Mutations in a Nanobody Against UPF0235 Protein DRP57_06955

The target was UPF0235 protein DRP57_06955, from Spirochaetota: MRVSIKVIPAAGSNKINGCKNGELVVKVKAQAEKGKANKELLKYISKLCGIPRSEISIVSGSVSHHKIIEIPDEYKKNIEKLR

The starting binder was a nanobody, numbered here sequentially along its chain: QVQLVESGGGLVQAGDSLRLSCAASGRDSSIFVMAWFRQAPGKEREFVAAIRTIIGKTYYADSVRGRFTISKDNAKNTVNLRMNSLKSEDTAIYYCAAGNTVDDDPLTNPGAYAYWGQGTQVTVSS

Co-folded model of the target and the binder:
Amino acid sequence: MRVSIKVIPAAGSNKINGCKNGELVVKVKAQAEKGKANKELLKYISKLCGIPRSEISIVSGSVSHHKIIEIPDEYKKNIEKLR
Amino acid sequence: QVQLVESGGGLVQAGDSLRLSCAASGRDSSIFVMAWFRQAPGKEREFVAAIRTIIGKTYYADSVRGRFTISKDNAKNTVNLRMNSLKSEDTAIYYCAAGNTVDDDPLTNPGAYAYWGQGTQVTVSS
């Protein structure tokens, strides 16, 4: 399944900041440069939802604040708990 | 804002079992860990158990492992601590706590939790 995310990089800590305009808003503690924010985002979602890190990918928006990630459908209920 | 209310404390004898409940009200989408701490007279507040609310993974202090069980209620707004084989050393005020400590902060650190209950007294007589 696909999940729309707005990433706020360089935050003080990782945090789910609710859902706005159909996007899950995620603060990450990594800087925006060289895919650091992307790596931190996927690590954080993996920890929160129990999704193996290798099973999460960014399918759109690698260099954008607005991203789409792909996860296995079996984790749908866990992702919905973040909203 | 989230409010936590503990219940189920009381006076029991050593070897007895007791079940504590923590009711959470209000909303905070950033809470992903709930925990129990306890404080005996003259001692610092210490970690007892925690549960990661989304995936259900549980954590225990060594002193309670195998005797205590933390779980979520199906109602999703309560967390329970089942305490078996109680000892006099388990006598304390038990506090429910909630936070977002899936990061590097230790689950055992009280400072990692944003919300606390008022506590419920557990007294174990020998």

The structures were computed, and so was every effect on binding, which came from a structure prediction model's assessment of the interface; nothing was measured.

1. We began with Arg52Val plus Ile55Phe, both in CDR2. Following these mutations, the complex with the target was predicted to be far less stable, so the starting design remained the incumbent. In that design, the side chain of the binder's Arg52 hydrogen-bonded to the backbone of the target's Lys47, while the binder's Ile55 sat against the target's Cys49. The model found no reliable placement for either replacement. Valine cannot form a side-chain hydrogen bond, which may have contributed, but with two mutations made together we could not say which one did the damage.

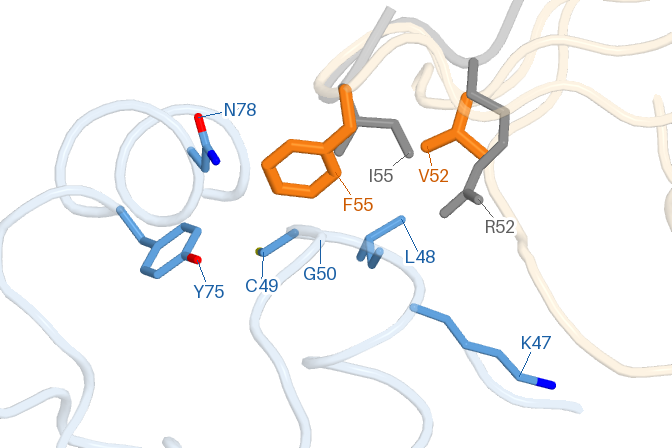
Close-up of Ile55Phe and Arg52Val, old side chains in gray and new ones in orange, with target residues Lys47, Leu48, Cys49, Gly50, Tyr75 and Asn78 in blue. Dashes in these pictures mark polar contacts in a single prediction; the description keeps to bonds found in a majority of the models.

2. Consider next Phe32Ser in CDR1 together with Ile54Trp in CDR2, a pair that was predicted to worsen binding by a wide margin. The incumbent did not change. Its Phe32 lay against the target's Ile16, Leu48 and Leu82, and its Ile54 against the target's Asn78, Lys81 and Leu82. Neither new side chain could be placed with confidence. Serine is small and polar, so it probably offered little to a greasy surface like the one beneath position 32. The contribution of the tryptophan could not be separated from that.

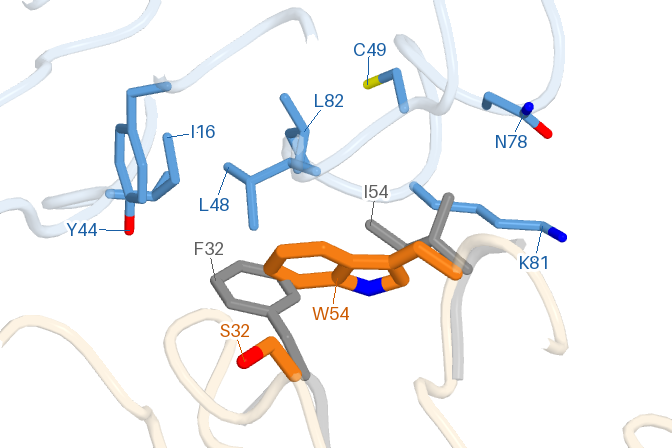
Close-up of Ile54Trp and Phe32Ser, with the variant laid onto the earlier design's pose and target residues Ile16, Tyr44, Leu48, Cys49, Asn78, Lys81 and Leu82 drawn.

3. In the Asp103Val variant, the predicted bond with the target was far weaker than in the incumbent, which we kept. This was a single mutation in CDR3. The binder's Asp103 had both touched the target's Asn14 and hydrogen-bonded to it. Valine has no polar group in its side chain and could not have kept that hydrogen bond, a likely part of the loss. Beyond that we could say little, because the model gave no trustworthy position for the valine.

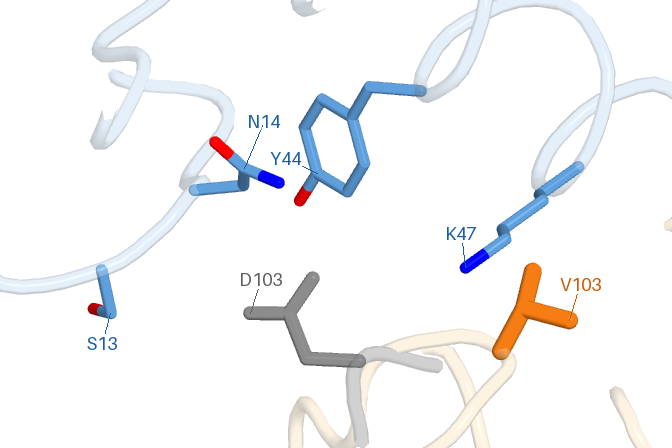
Close-up of Asp103Val, with the variant laid onto the earlier design's pose and target residues Ser13, Asn14, Tyr44 and Lys47 drawn.

4. With Ser29Thr in CDR1 and Arg52Lys in CDR2 applied, binding to the target was presumably reduced, and the incumbent stood. The binder's Ser29 made only glancing contact with the target's Ile16 and Gly18, whereas Arg52 held its hydrogen bond to the backbone of the target's Lys47. Lysine kept the positive charge at position 52 but has a different end group from arginine, and that may have mattered. Still, the variant's interface was not confidently modelled, and the two mutations were never separated.

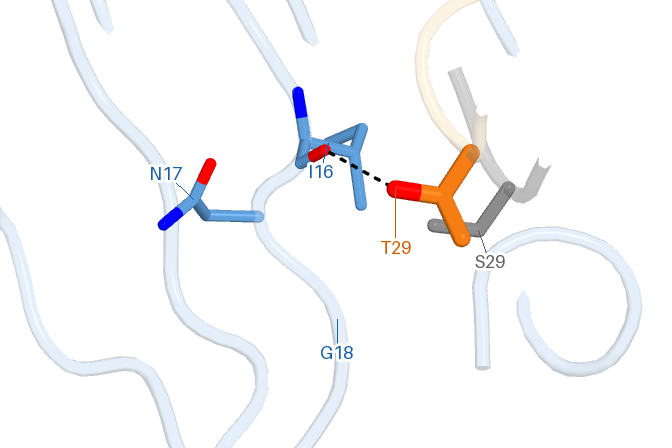
Close-up of Ser29Thr, with target residues Ile16, Asn17 and Gly18 drawn.

5. Ser29Met, made alone in CDR1, probably impaired binding, and the predicted drop was large. The incumbent carried on. The serine it replaced had sat at the fringe of the interface, just grazing the target's Ile16 and Gly18. Methionine is nonpolar, like the target's isoleucine, but it is also much longer than serine, and perhaps this edge had no good place for that length. That is a guess, since the model could not settle on a pose.

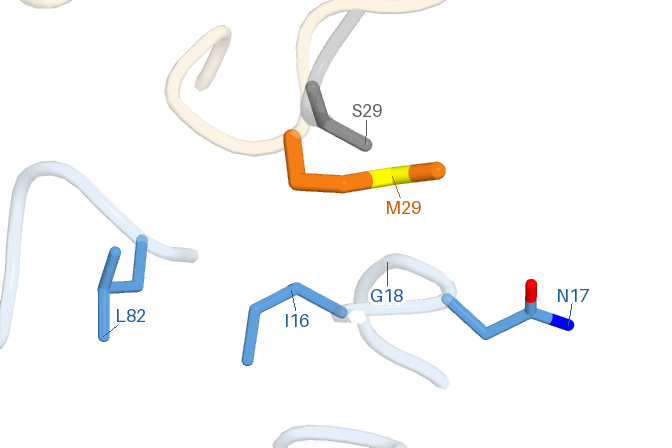
Close-up of Ser29Met, with target residues Ile16, Asn17, Gly18 and Leu82 drawn.

6. Following Phe32Ser, this time as the only mutation, the complex with the target was predicted to be far less stable. The incumbent was retained. The phenylalanine in CDR1 had covered the target's Ile16, Leu48 and Leu82, three nonpolar side chains. Serine brings a small hydroxyl group in place of a broad aromatic ring, so much of that greasy contact was probably lost, although no dependable pose was available to confirm it. This variant showed that the change at position 32 was harmful by itself in the predictions.

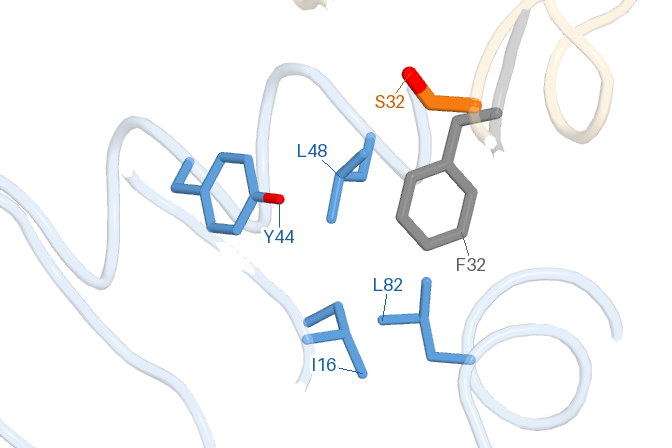
Close-up of Phe32Ser, with the variant laid onto the earlier design's pose and target residues Ile16, Tyr44, Leu48 and Leu82 drawn.

7. Consider Ser30Asn in CDR1, which was predicted to improve binding. This variant became the new incumbent. The binder's original Ser30 had rested on the target's Lys15 alone. Asn30 kept that contact, reached the target's Ile16 as well, and its side chain formed a hydrogen bond to the backbone of Ile16. Asparagine is larger than serine and carries an amide, so the likely reason for the gain was simply that it could touch more of the target while adding a polar bond.

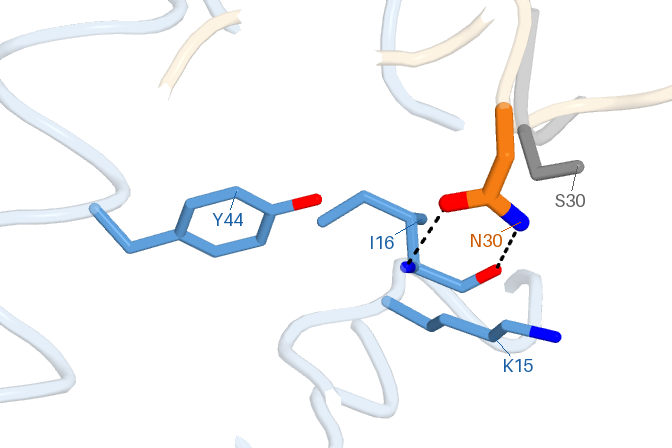
Close-up of Ser30Asn, with target residues Lys15, Ile16 and Tyr44 drawn.

8. In the variant with Ser29Pro in CDR1 and Pro106Leu in CDR3, the predicted bond with the target was stronger than in the incumbent, and both mutations were carried forward. The contacts did not explain why. Pro29 grazed the target's Ile16 much as Ser29 had, and position 106 had no steady contact with the target before or after. The hydrogen bond between the binder's Asp103 and the target's Asn14 even disappeared. Nor could we tell which of the two mutations had helped.

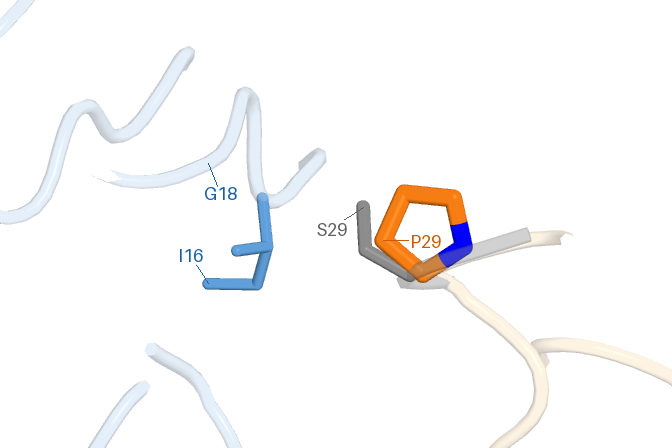
Close-up of Ser29Pro, with target residues Ile16 and Gly18 drawn.

9. With Phe32Tyr applied, binding to the target was presumably reduced, so the incumbent held its place. Tyrosine preserved the aromatic ring in CDR1 and still lay against the target's Leu48 and Leu82, but contact with the target's Ile16 was gone. The added hydroxyl makes tyrosine more polar than phenylalanine, and that was probably a poor match for this nonpolar patch. The predicted loss was clear, though not as severe as the one seen with serine here.

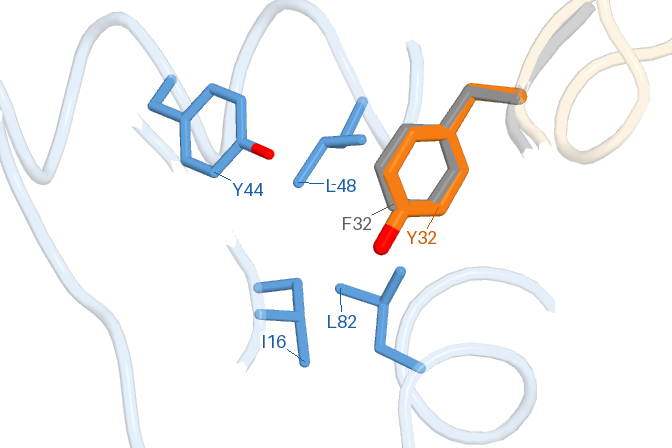
Close-up of Phe32Tyr, with target residues Ile16, Tyr44, Leu48 and Leu82 drawn.

10. Val102Glu, in CDR3, probably impaired binding, and the incumbent was kept. Val102 had been touching the target's Tyr44, Lys47 and Leu48. Glu102 stayed on Tyr44 and Lys47 and gained a hydrogen bond to the target's Asn14, but it gave up Leu48 and came near the target's Glu40, which has the same negative charge. Elsewhere, the backbone of the binder's Ile54 lost its hydrogen bond to the target's Lys81. Putting a charge where a nonpolar side chain had met Leu48 was likely a bad trade, even with the new polar bond.

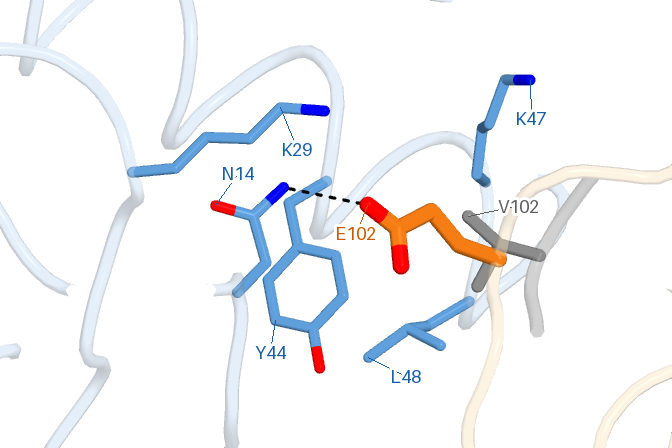
Close-up of Val102Glu, with target residues Asn14, Lys29, Tyr44, Lys47 and Leu48 drawn.

11. Following Val33Ala in CDR1, the complex with the target was predicted to be more stable, and the alanine joined the incumbent. This residue had no steady contact with the target, either as valine or as alanine. The mutation trimmed a nonpolar side chain to a smaller one, and any benefit would have had to be indirect, perhaps through the binder's own packing. The contacts we had did not show how.

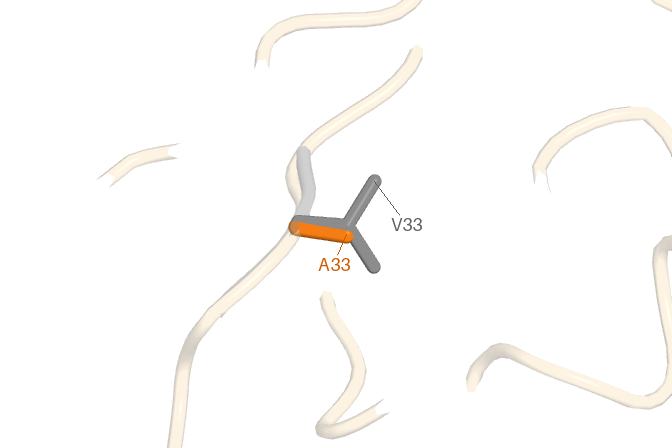
Close-up of Val33Ala, with no target residue close enough to be drawn.

12. Consider Phe32Leu in CDR1 with Asp103Glu in CDR3, a combination predicted to worsen binding severely. The incumbent stayed. By now its Asp103 formed a salt bridge with the target's Lys47, and Glu103 kept that bridge while also resting on the lysine. Leu32, however, touched only the target's Leu48, having lost Ile16 and Leu82. The binder's Arg27 gained a hydrogen bond to the backbone of the target's Arg83, and Pro29 settled on Ile16, while Val102 lost Tyr44. Leucine's lack of an aromatic ring may have hurt, but the pair did not allow a firm assignment.

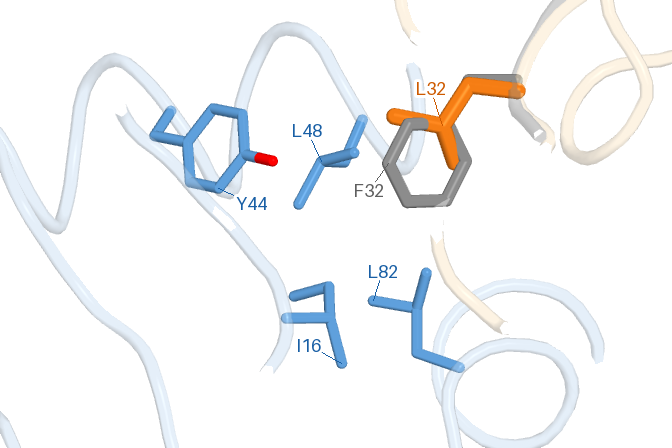
Close-up of Phe32Leu, with target residues Ile16, Tyr44, Leu48 and Leu82 drawn.

13. In the Ile54Ala variant, the predicted bond with the target was far weaker than in the incumbent, which remained in place. Ile54, in CDR2, had an extensive footprint on the target: Leu48, Cys49, Asn78, Lys81 and Leu82, plus a hydrogen bond from its own backbone to Lys81. Alanine is nonpolar too, but much smaller, and probably could not cover the same surface. The model offered no secure pose for the variant, so we could not say which contacts survived.

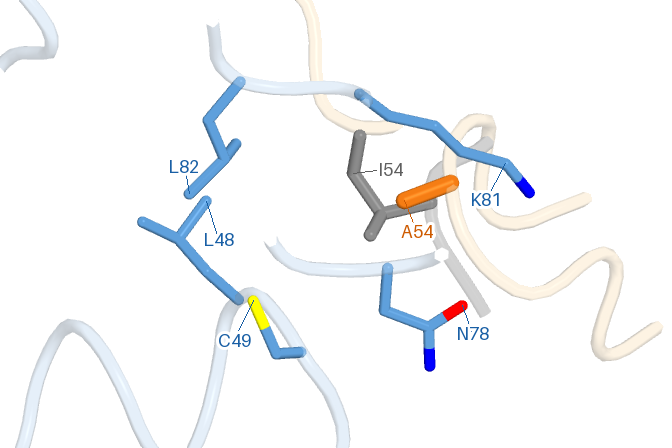
Close-up of Ile54Ala, with the variant laid onto the earlier design's pose and target residues Leu48, Cys49, Asn78, Lys81 and Leu82 drawn.

14. With Asn30Asp in CDR1 and Thr53Val in CDR2 applied, binding to the target was presumably reduced, and by a great deal. The incumbent was unchanged. Asp30 still lay on the target's Lys15 and kept the side-chain hydrogen bond to the backbone of Ile16, but it no longer packed against Ile16. Position 53 only skimmed the target's Lys81, with threonine and valine alike, and the binder's Pro29 gained contact with Gly18. A negative charge beside Lys15 might have been expected to help, so these contacts did not account for so large a drop, nor did they say which mutation caused it.

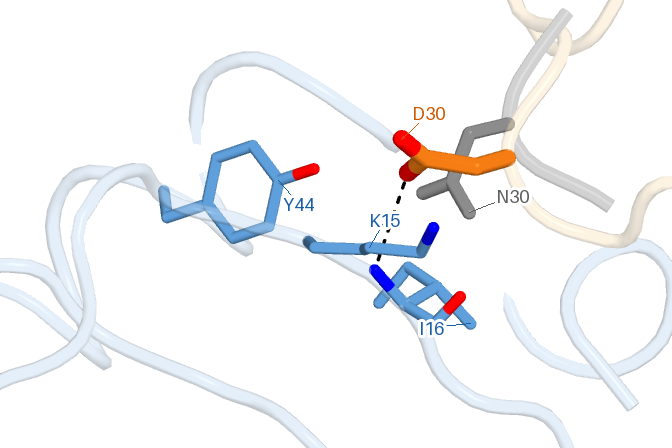
Close-up of Asn30Asp, with target residues Lys15, Ile16 and Tyr44 drawn.

15. Thr53Tyr, a lone mutation in CDR2, probably impaired binding, again with a large predicted loss. We kept the incumbent. Tyrosine is far bulkier than threonine, yet it made no more of the target's Lys81 than the slight brush threonine had managed. Over in CDR3, the binder's Val102 lost its contact with the target's Tyr44. That one lost contact seemed too little to explain the size of the effect, and we left the cause open.

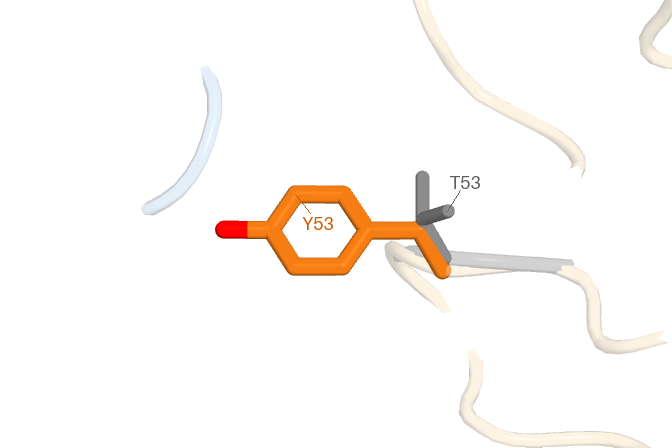
Close-up of Thr53Tyr, with no target residue close enough to be drawn.

16. Following Ile54Thr, the complex with the target was predicted to be far less stable, and the incumbent survived. The isoleucine in CDR2 had covered the target's Leu48, Cys49, Asn78, Lys81 and Leu82, with its backbone also bonded to Lys81. Threonine is branched like isoleucine, but it is smaller and carries a hydroxyl group. That loss of nonpolar surface was the likely problem, though once more the model could not fix the new side chain in a believable position.

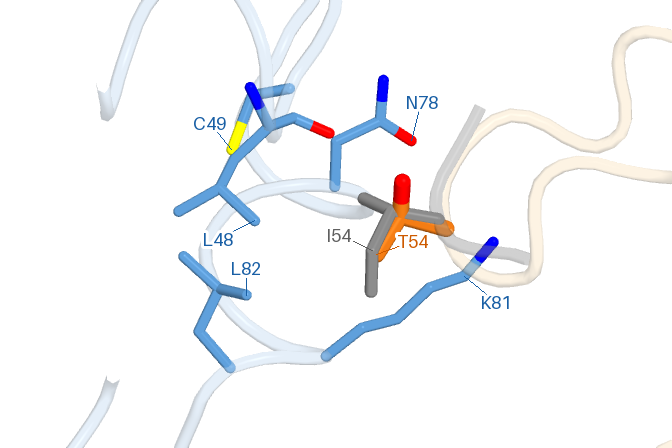
Close-up of Ile54Thr, with the variant laid onto the earlier design's pose and target residues Leu48, Cys49, Asn78, Lys81 and Leu82 drawn.

17. Consider Phe32Leu in CDR1 alongside Ile55Tyr in CDR2, which together were predicted to worsen binding greatly. The incumbent was not replaced. Tyr55 kept the target's Cys49 and added Gly50, and the binder's Arg27 gained hydrogen bonds to the backbones of Lys81 and Arg83, while Pro29 reached Ile16. Against that, Leu32 held only Leu48, Arg52 lost its hydrogen bond to the backbone of Lys47, and Val102 came away from Leu48. The smaller, ringless leucine may again have been a weakness, but the tyrosine's share remained unknown.

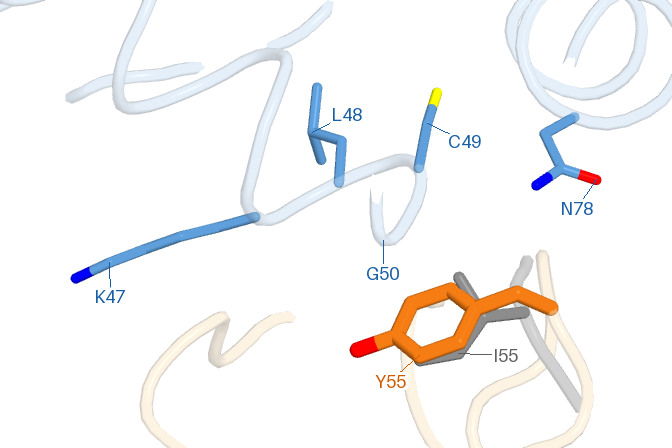
Close-up of Ile55Tyr, with target residues Lys47, Leu48, Cys49, Gly50 and Asn78 drawn.

18. In the Val102Asp variant, the predicted bond with the target was far weaker than in the incumbent, which therefore stood. Asp102, in CDR3, touched only the target's Tyr44, whereas Val102 had also met Lys47 and Leu48. The neighboring Asp104 of the binder gained a salt bridge with Lys47, but Arg52 lost its hydrogen bond to that lysine's backbone. As with glutamate, a charged side chain had replaced a nonpolar one and Leu48 was given up, which was probably costly.

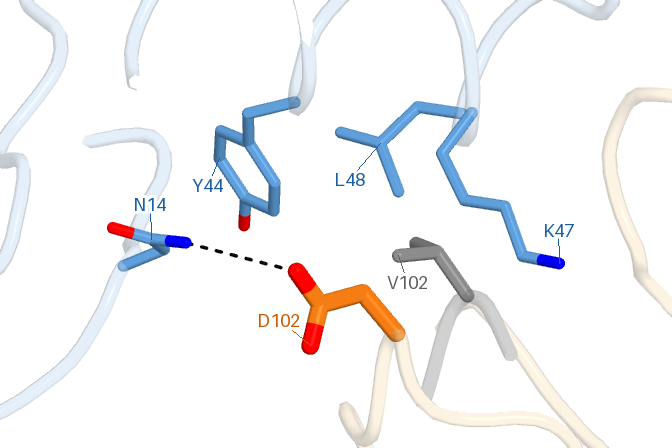
Close-up of Val102Asp, with target residues Asn14, Tyr44, Lys47 and Leu48 drawn.

The best design overall was the incumbent carrying Ser29Pro, Ser30Asn, Val33Ala and Pro106Leu, predicted to bind far better than the starting nanobody: QVQLVESGGGLVQAGDSLRLSCAASGRDPNIFAMAWFRQAPGKEREFVAAIRTIIGKTYYADSVRGRFTISKDNAKNTVNLRMNSLKSEDTAIYYCAAGNTVDDDLLTNPGAYAYWGQGTQVTVSS

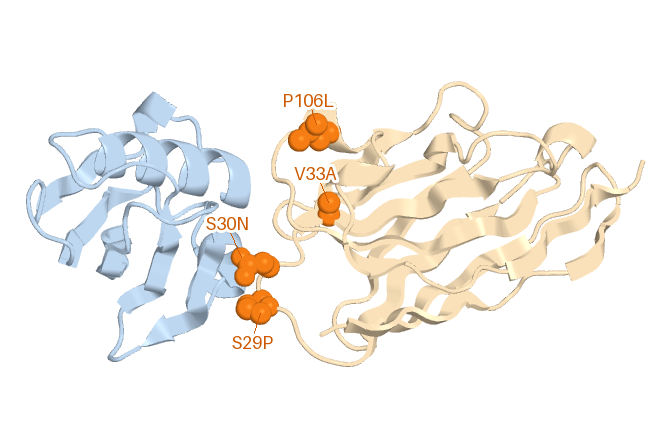
The whole final complex, with the target in pale blue, the binder in pale orange, and the side chains that differ from the start as orange spheres.

So what did this target want from a binder? The predictions favored a nonpolar core. Position 32 called for phenylalanine against the target's Ile16, Leu48 and Leu82: serine and tyrosine each lost ground alone, and leucine did so in company. Position 54 called for isoleucine, since alanine and threonine were both much too little for the surface around Leu48, Lys81 and Leu82. Position 102 favored valine, and acidic side chains there were best avoided, even with the target's Lys47 close by.

Around that core, the predictions favored well-placed polar groups. Asparagine at position 30 improved on serine by reaching Ile16; aspartate looked unpromising, but was tried only with a second mutation. Aspartate at position 103 was worth keeping, because valine was far worse and glutamate was tested only beside Phe32Leu. Arginine at 52 and isoleucine at 55 also looked worth keeping, more tentatively, since neither was ever changed alone.

At the margins, the advice was to avoid methionine at 29 and tyrosine at 53. Proline at 29 and leucine at 106 were favored as a pair, and alanine at 33 by itself, though the contacts explained none of these gains.